Scientist: The target is acylphosphatase from Actinomycetes: MSTRLTAWVHGQVQGVGFRWWTYSQAKELGLAGSATNLADGRVCVVAEGPQQACEELLERLSGQDPTRPGQVDSVIERWSEPKGVRGFSTQ

The starting nanobody, numbered sequentially along its chain: QVQLQESGGGLVQPGGSLRLSCAASGDVSSILMMGWYRQSPGKQRELVATILDNGRAYHVYSVKGRFTISRENAKNAWYLQMNSLKPEDTGVYYCHAQKEAIPLSWGQGTQVTVSS

A model of the two together, with the target as the first chain:
Amino acid sequence: MSTRLTAWVHGQVQGVGFRWWTYSQAKELGLAGSATNLADGRVCVVAEGPQQACEELLERLSGQDPTRPGQVDSVIERWSEPKGVRGFSTQ
Amino acid sequence: QVQLQESGGGLVQPGGSLRLSCAASGDVSSILMMGWYRQSPGKQRELVATILDNGRAYHVYSVKGRFTISRENAKNAWYLQMNSLKPEDTGVYYCHAQKEAIPLSWGQGTQVTVSS
Repeated sequence: MSTRLTAWVHGQVQGVGFRWWTYSQAKELGLAGSATNLADGRVCVVAEGPQQACEELLERLSGQDPTRPGQVDSVIERWSEPKGVRGFSTQ
Repeated sequence: QVQLQESGGGLVQPGGSLRLSCAASGDVSSILMMGWYRQSPGKQRELVATILDNGRAYHVYSVKGRFTISRENAKNAWYLQMNSLKPEDTGVYYCHAQKEAIPLSWGQGTQVTVSS
């Protein structure tokens, strides 16, 4: 059963390799979506795929992980119906 | 097309309170997230708080516990309750609507001045 996760990531997350790290996690989990820098310093992460894989990505974004570049202060998430995106891009 | 109008700014003493309002019109169903931002003289506009269409809110550390973002669905209105105001909160406050990573609209801003 597929779902769509949207996660807004707050912290020191731009210019530190965070979007590339997110791409590598999504690829490992078989998720489609994107990681996009926002003008206010946040990163918006979209992931589509099996709900358990999306939940795992959210855990990796929000938990403690010494391999994750930058510093994540908080993550605000929203769940929705998938839109059928393919691949995972950084923007 | 989303139009936003802020109101409720003004001059207030340190320790005082203000409630800002953001009224939305046009394609309001497209708004997934509303944010309040502020800009102090000589500085870049910075995020203050956000709220999702499901009510989930985020406040930056410097205002957490003092400011509260909220929404009133029936009136297509969003609010920022600002308590325990400090001189460093002085600036122009803007509301900003967006859909995931896509910006939709900014309001024109409302001035908040905290001075004795």

Colleague: Every structure and binding effect we discuss is predicted by computation rather than measured.

Scientist: What happens when we change the binder's leucine 52 to aspartate and aspartate 53 to tryptophan, both in CDR2?

Colleague: That candidate is expected to be a much weaker binder. In the parent, Leu52 rests against the target's Trp8 and Ile76, while Asp53 forms a salt bridge with its Arg78. With both replaced, no reliable pose emerges, and either change could be responsible.

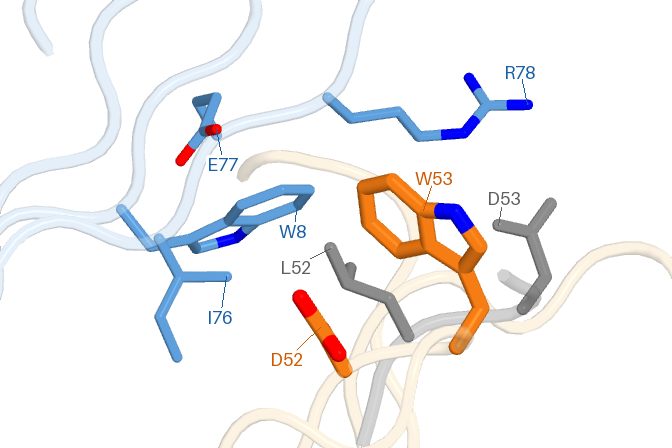
Leucine 52 to aspartate and aspartate 53 to tryptophan near target Trp8, Ile76 and Arg78, with old side chains gray, new ones orange and the target blue. These views use one predicted model apiece and draw its polar contacts as dashes; the text goes by what most predictions agree on, which may be fewer bonds.

Scientist: And leucine 52 to glutamate alone?

Colleague: Again we expect a far weaker binder, with no dependable placement. The target's Trp8 and Ile76 offer a hydrophobic surface, where burying a carboxylate probably costs too much.

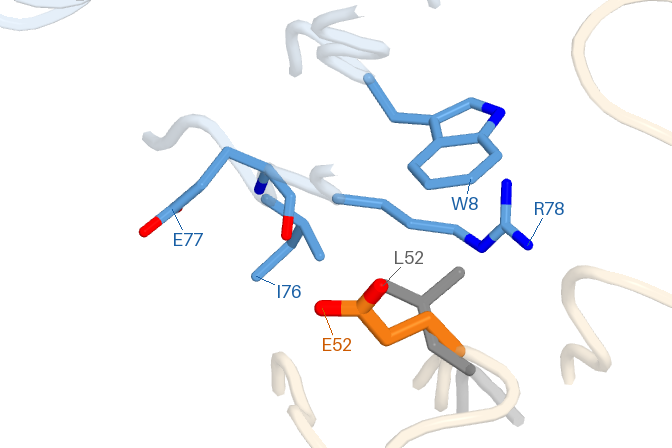
Leucine 52 to glutamate beside target Trp8 and Ile76.

Scientist: How about glutamate 100 to proline, in CDR3?

Colleague: A much weaker binder is predicted. Glu100 pairs with the target's Arg4, packs against and hydrogen-bonds to its Thr6, and makes a backbone hydrogen bond to its Trp8. Proline has neither a charge nor a backbone NH, which may explain why the pose becomes uncertain.

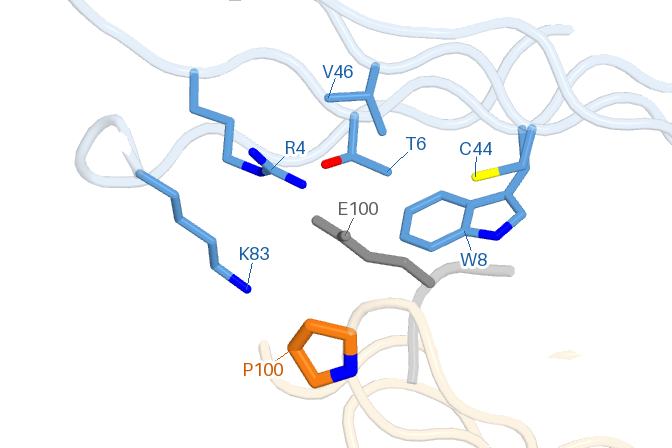
Glutamate 100 to proline, overlaid on the parent's pose near target Arg4, Thr6 and Trp8.

Scientist: What about aspartate 53 to threonine with tyrosine 58 to leucine, in CDR2?

Colleague: The pair is expected to make a far weaker binder. Thr53 loses the salt bridge to the target's Arg78 and finds no lasting replacement. Tyr58 covers the target's His10, Ser74 and Ile76, whereas the smaller leucine misses Ser74. Both losses may matter.

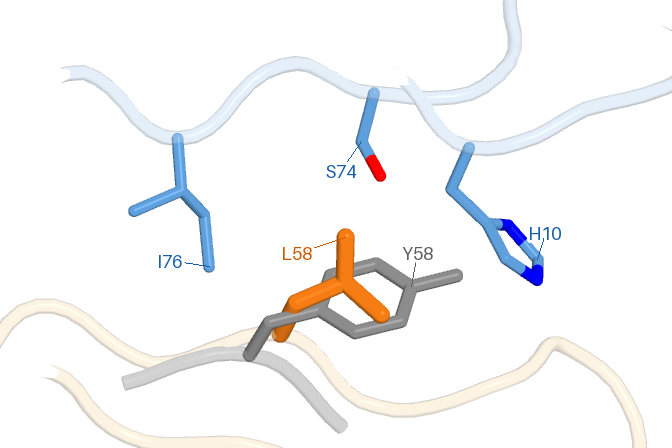
Tyrosine 58 to leucine with target His10, Ser74 and Ile76.

Scientist: Suppose we change methionine 33 to leucine, in CDR1.

Colleague: This one is expected to be a weaker binder. Both side chains lie against the target's Trp8, so the contacts don't explain it. Perhaps flexible, unbranched methionine fits the ring better.

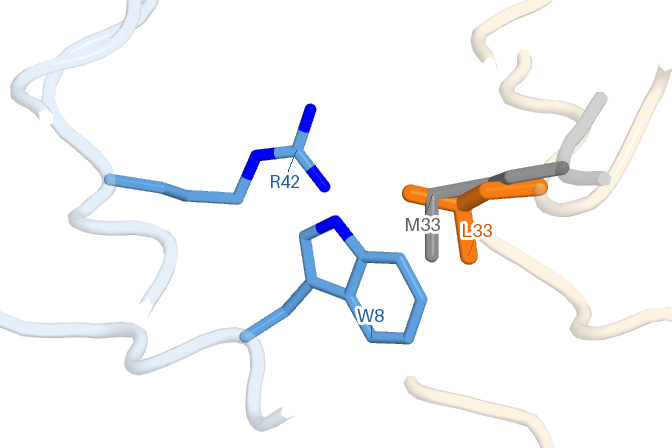
Methionine 33 to leucine near target Trp8 and Arg42.

Scientist: And alanine 57 to serine in CDR2, with alanine 101 to proline in CDR3?

Colleague: The prediction is a much weaker binder, without a trustworthy pose. Ala57 only grazes the target's Ile76, but Ala101 nestles against its Thr36 and Cys44. Proline might crowd that spot or bend the loop, though this candidate can't separate the changes.

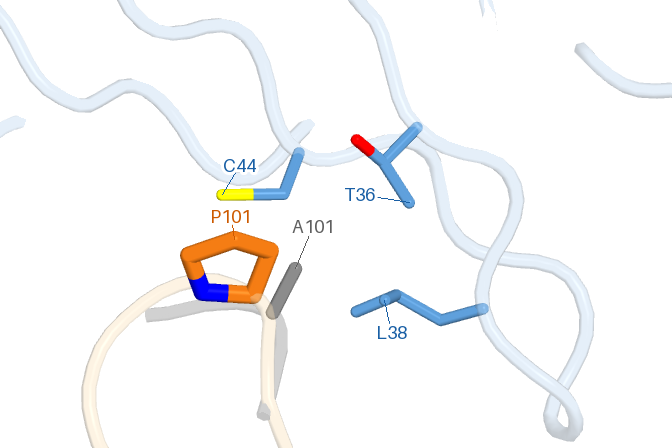
Alanine 101 to proline near target Thr36, Leu38 and Cys44.

Scientist: What of valine 28 to threonine and leucine 32 to isoleucine, both in CDR1?

Colleague: Together they give what is expected to be a stronger binder, which becomes the parent. Position 28 has no persistent target contact either way. Ile32 keeps leucine's packing against the target's Trp8 and Arg78, and the binder's Glu100 now packs against Trp8 too. The fit around that ring may improve, but neither change can take sole credit.

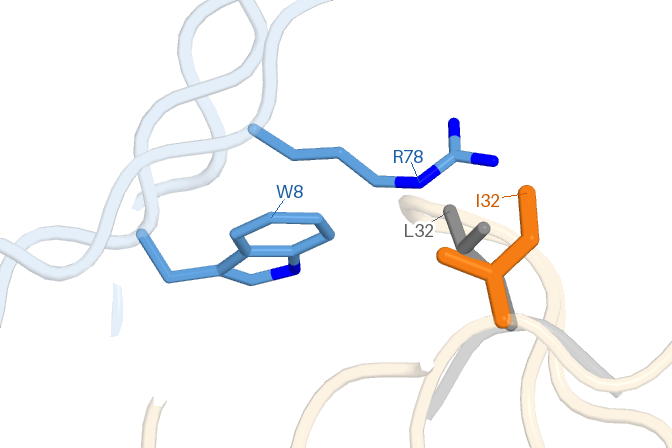
Leucine 32 to isoleucine beside target Trp8 and Arg78.

Scientist: From there, isoleucine 32 to glutamate?

Colleague: We expect a weaker binder. Glu32 gains a salt bridge to the target's Arg78, and other binder residues pick up contacts with the target's Ile76 and Glu77. However, both Glu32 and Glu100 lack the parent's packing on the target's Trp8. Covering that ring seems worth more than the added charge pair.

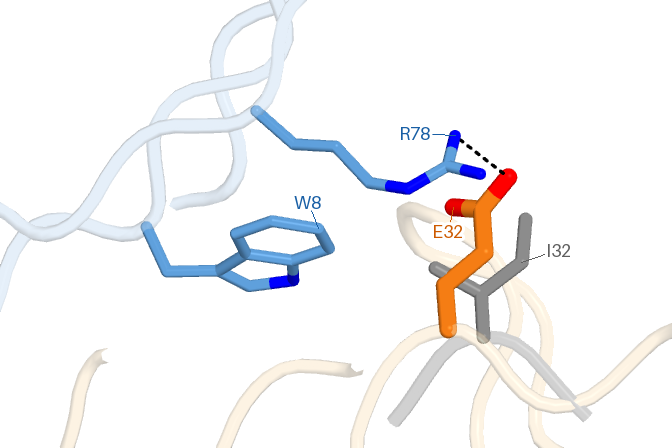
Isoleucine 32 to glutamate beside target Trp8 and Arg78.

Scientist: How does arginine 56 to glutamine in CDR2 fare, with glutamine 98 to isoleucine in CDR3?

Colleague: It is expected to be about as strong a binder as the parent, which we keep. Position 56 stays against the target's Ile76, trading a salt bridge with its Glu77 for a hydrogen bond to that residue's backbone. Ile98 gives up glutamine's hydrogen bond to the target's Arg42, and the binder's Tyr58 slips off the target's Ser74. Those contacts may be dispensable, or the effects may cancel.

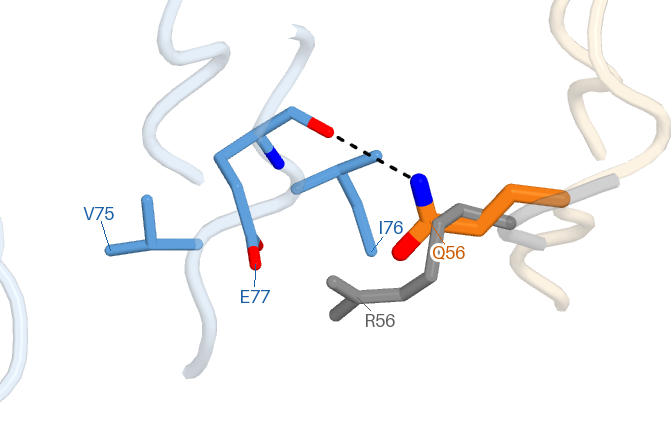
Arginine 56 to glutamine with target Val75, Ile76 and Glu77.

Scientist: And arginine 56 to asparagine with alanine 101 to proline?

Colleague: That is predicted to be a far weaker binder. No convincing pose remains to replace Arg56's contacts with the target's Ile76 and Glu77, or Ala101's with its Thr36 and Cys44. Both candidates with Pro101 fare badly, which casts suspicion on proline without isolating it.

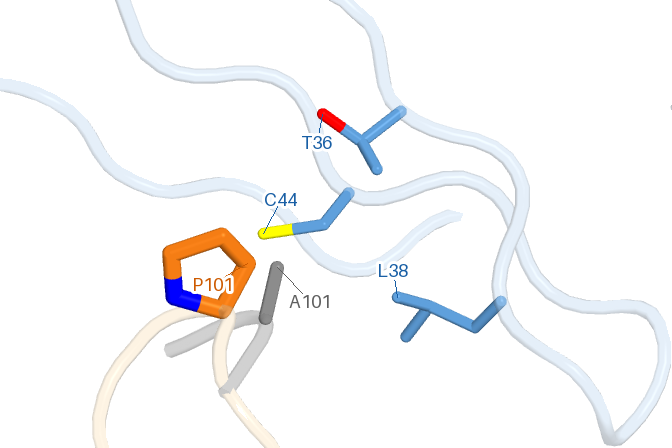
Alanine 101 to proline beside target Thr36, Leu38 and Cys44.

Scientist: What does aspartate 53 to tryptophan do by itself?

Colleague: It leaves us expecting a much weaker binder. Asp53 both packs against and pairs with the target's Arg78, while tryptophan holds no stable contact. An aromatic ring can stack on arginine, but this site apparently prefers a small acid.

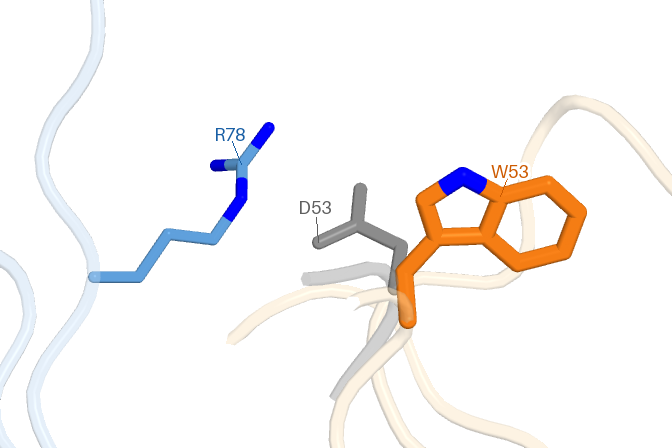
Aspartate 53 to tryptophan near target Arg78.

Scientist: Consider arginine 56 to valine with glutamate 100 to leucine.

Colleague: A far weaker binder is expected, and its placement is unresolved. Valine cannot form Arg56's salt bridge with the target's Glu77, and leucine cannot reproduce Glu100's side-chain bonds to its Arg4 and Thr6. I suspect the second loss more, given the proline result at 100, but both could contribute.

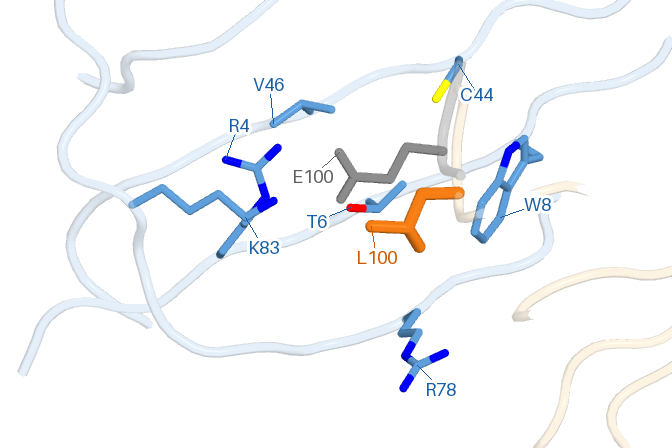
Glutamate 100 to leucine near target Arg4, Thr6 and Trp8.

Scientist: And arginine 56 to leucine?

Colleague: This candidate is expected to be a stronger binder, and it takes over as the parent. The salt bridge goes, but Leu56 packs against both Ile76 and Glu77 of the target. The binder's Leu52 also reaches that glutamate, and its Asn54 hydrogen-bonds to the glutamate's backbone. A compact hydrophobic side chain plausibly lets CDR2 settle closer to this target strand.

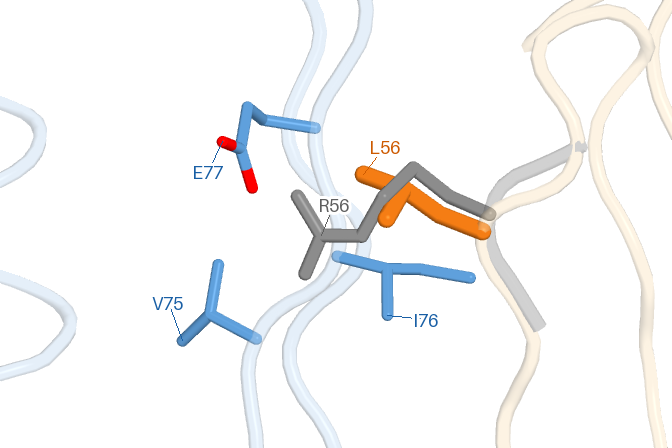
Arginine 56 to leucine with target Val75, Ile76 and Glu77.

Scientist: What about threonine 50 to valine and alanine 57 to serine, in CDR2?

Colleague: We expect neither a stronger nor a weaker binder, so the parent stays. Before and after, position 50 just brushes the target's His10, Arg42 and Ile76, and position 57 its Ile76. The binder's framework Tyr37 loses a hydrogen bond to the target's Arg42 with little apparent net cost. Serine's acceptance here points further toward Pro101 in their earlier pairing.

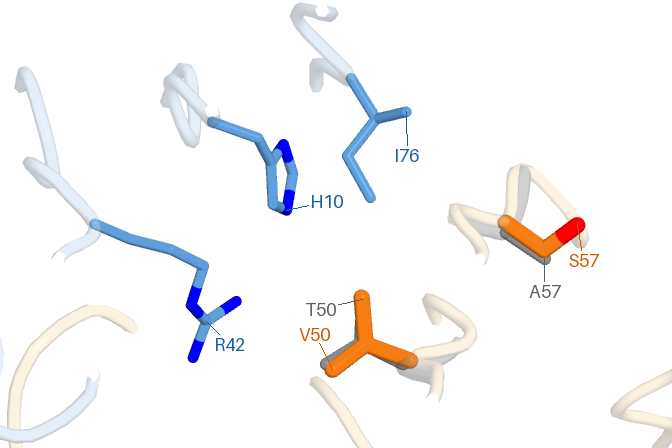
Threonine 50 to valine and alanine 57 to serine near target His10, Arg42 and Ile76.

Scientist: How about leucine 52 to phenylalanine?

Colleague: The expectation is a much weaker binder, with no settled pose. Leu52 fits among the target's Trp8, Ile76 and Glu77. Phenylalanine is hydrophobic too, but its rigid ring is probably too bulky. Taken with the acidic variants, this suggests that shape and polarity both matter.

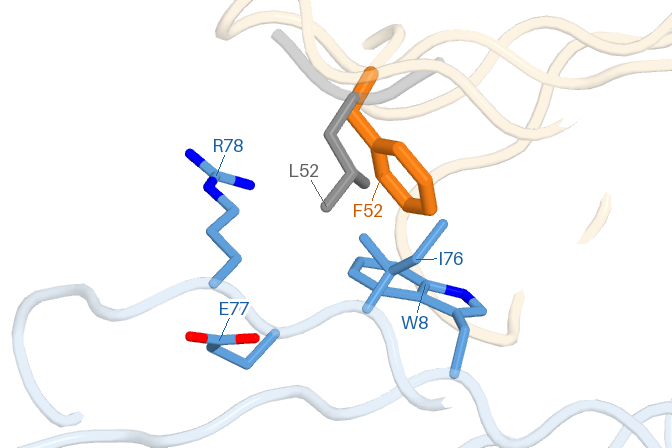
Leucine 52 to phenylalanine among target Trp8, Ile76, Glu77 and Arg78.

Scientist: And aspartate 53 to tryptophan with glutamate 100 to aspartate?

Colleague: That is expected to be a far weaker binder, again lacking a reliable pose. Trp53 removes the acid facing the target's Arg78, a change already costly alone. Asp100 keeps its charge but may fall short of the target's Arg4 and Thr6; this pairing can't tell us.

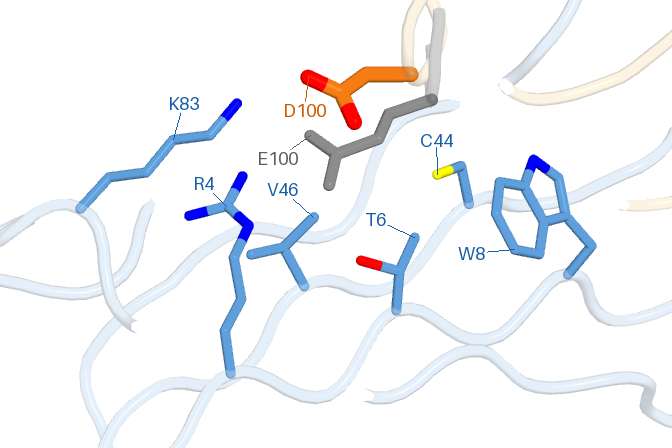
Glutamate 100 to aspartate, overlaid on the parent's pose near target Arg4, Thr6 and Trp8.

Scientist: Which design comes out best overall?

Colleague: The one carrying valine 28 to threonine, leucine 32 to isoleucine and arginine 56 to leucine. It is expected to be a much stronger binder than the starting nanobody, and its interface is confidently modelled.

Its sequence is: QVQLQESGGGLVQPGGSLRLSCAASGDTSSIIMMGWYRQSPGKQRELVATILDNGLAYHVYSVKGRFTISRENAKNAWYLQMNSLKPEDTGVYYCHAQKEAIPLSWGQGTQVTVSS

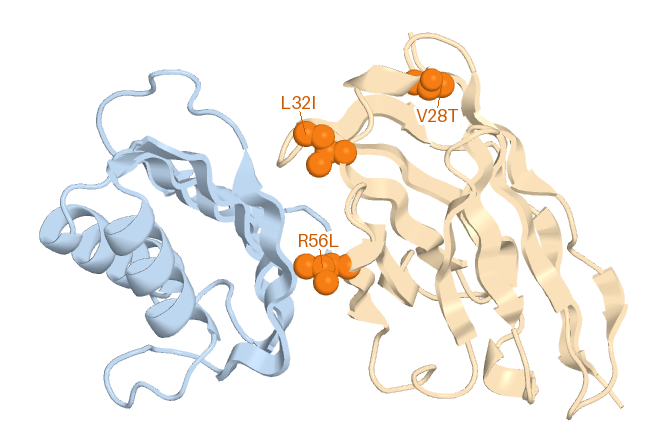
The final complex, with the target pale blue, the binder pale orange and side chains that differ from the start as orange spheres.

Scientist: So what does this target want from a binder?

Colleague: The predictions favor well-fitted hydrophobic side chains over the target's Trp8 and Ile76, supplied by the binder's Ile32, Met33, Leu52 and Leu56. Around that patch, they favor two binder acids: Asp53 facing the target's Arg78, and Glu100 reaching its Arg4 and Thr6. The binder's Tyr58 and small Ala101 seem worth keeping, though neither is changed alone, while positions 50, 57 and 98 look more forgiving.

They argue against acids at 32 or 52, an aromatic ring at 52 or 53, leucine at 33, and proline at 100 or probably 101. At 32 and 56, close packing appears to be worth more than a salt bridge.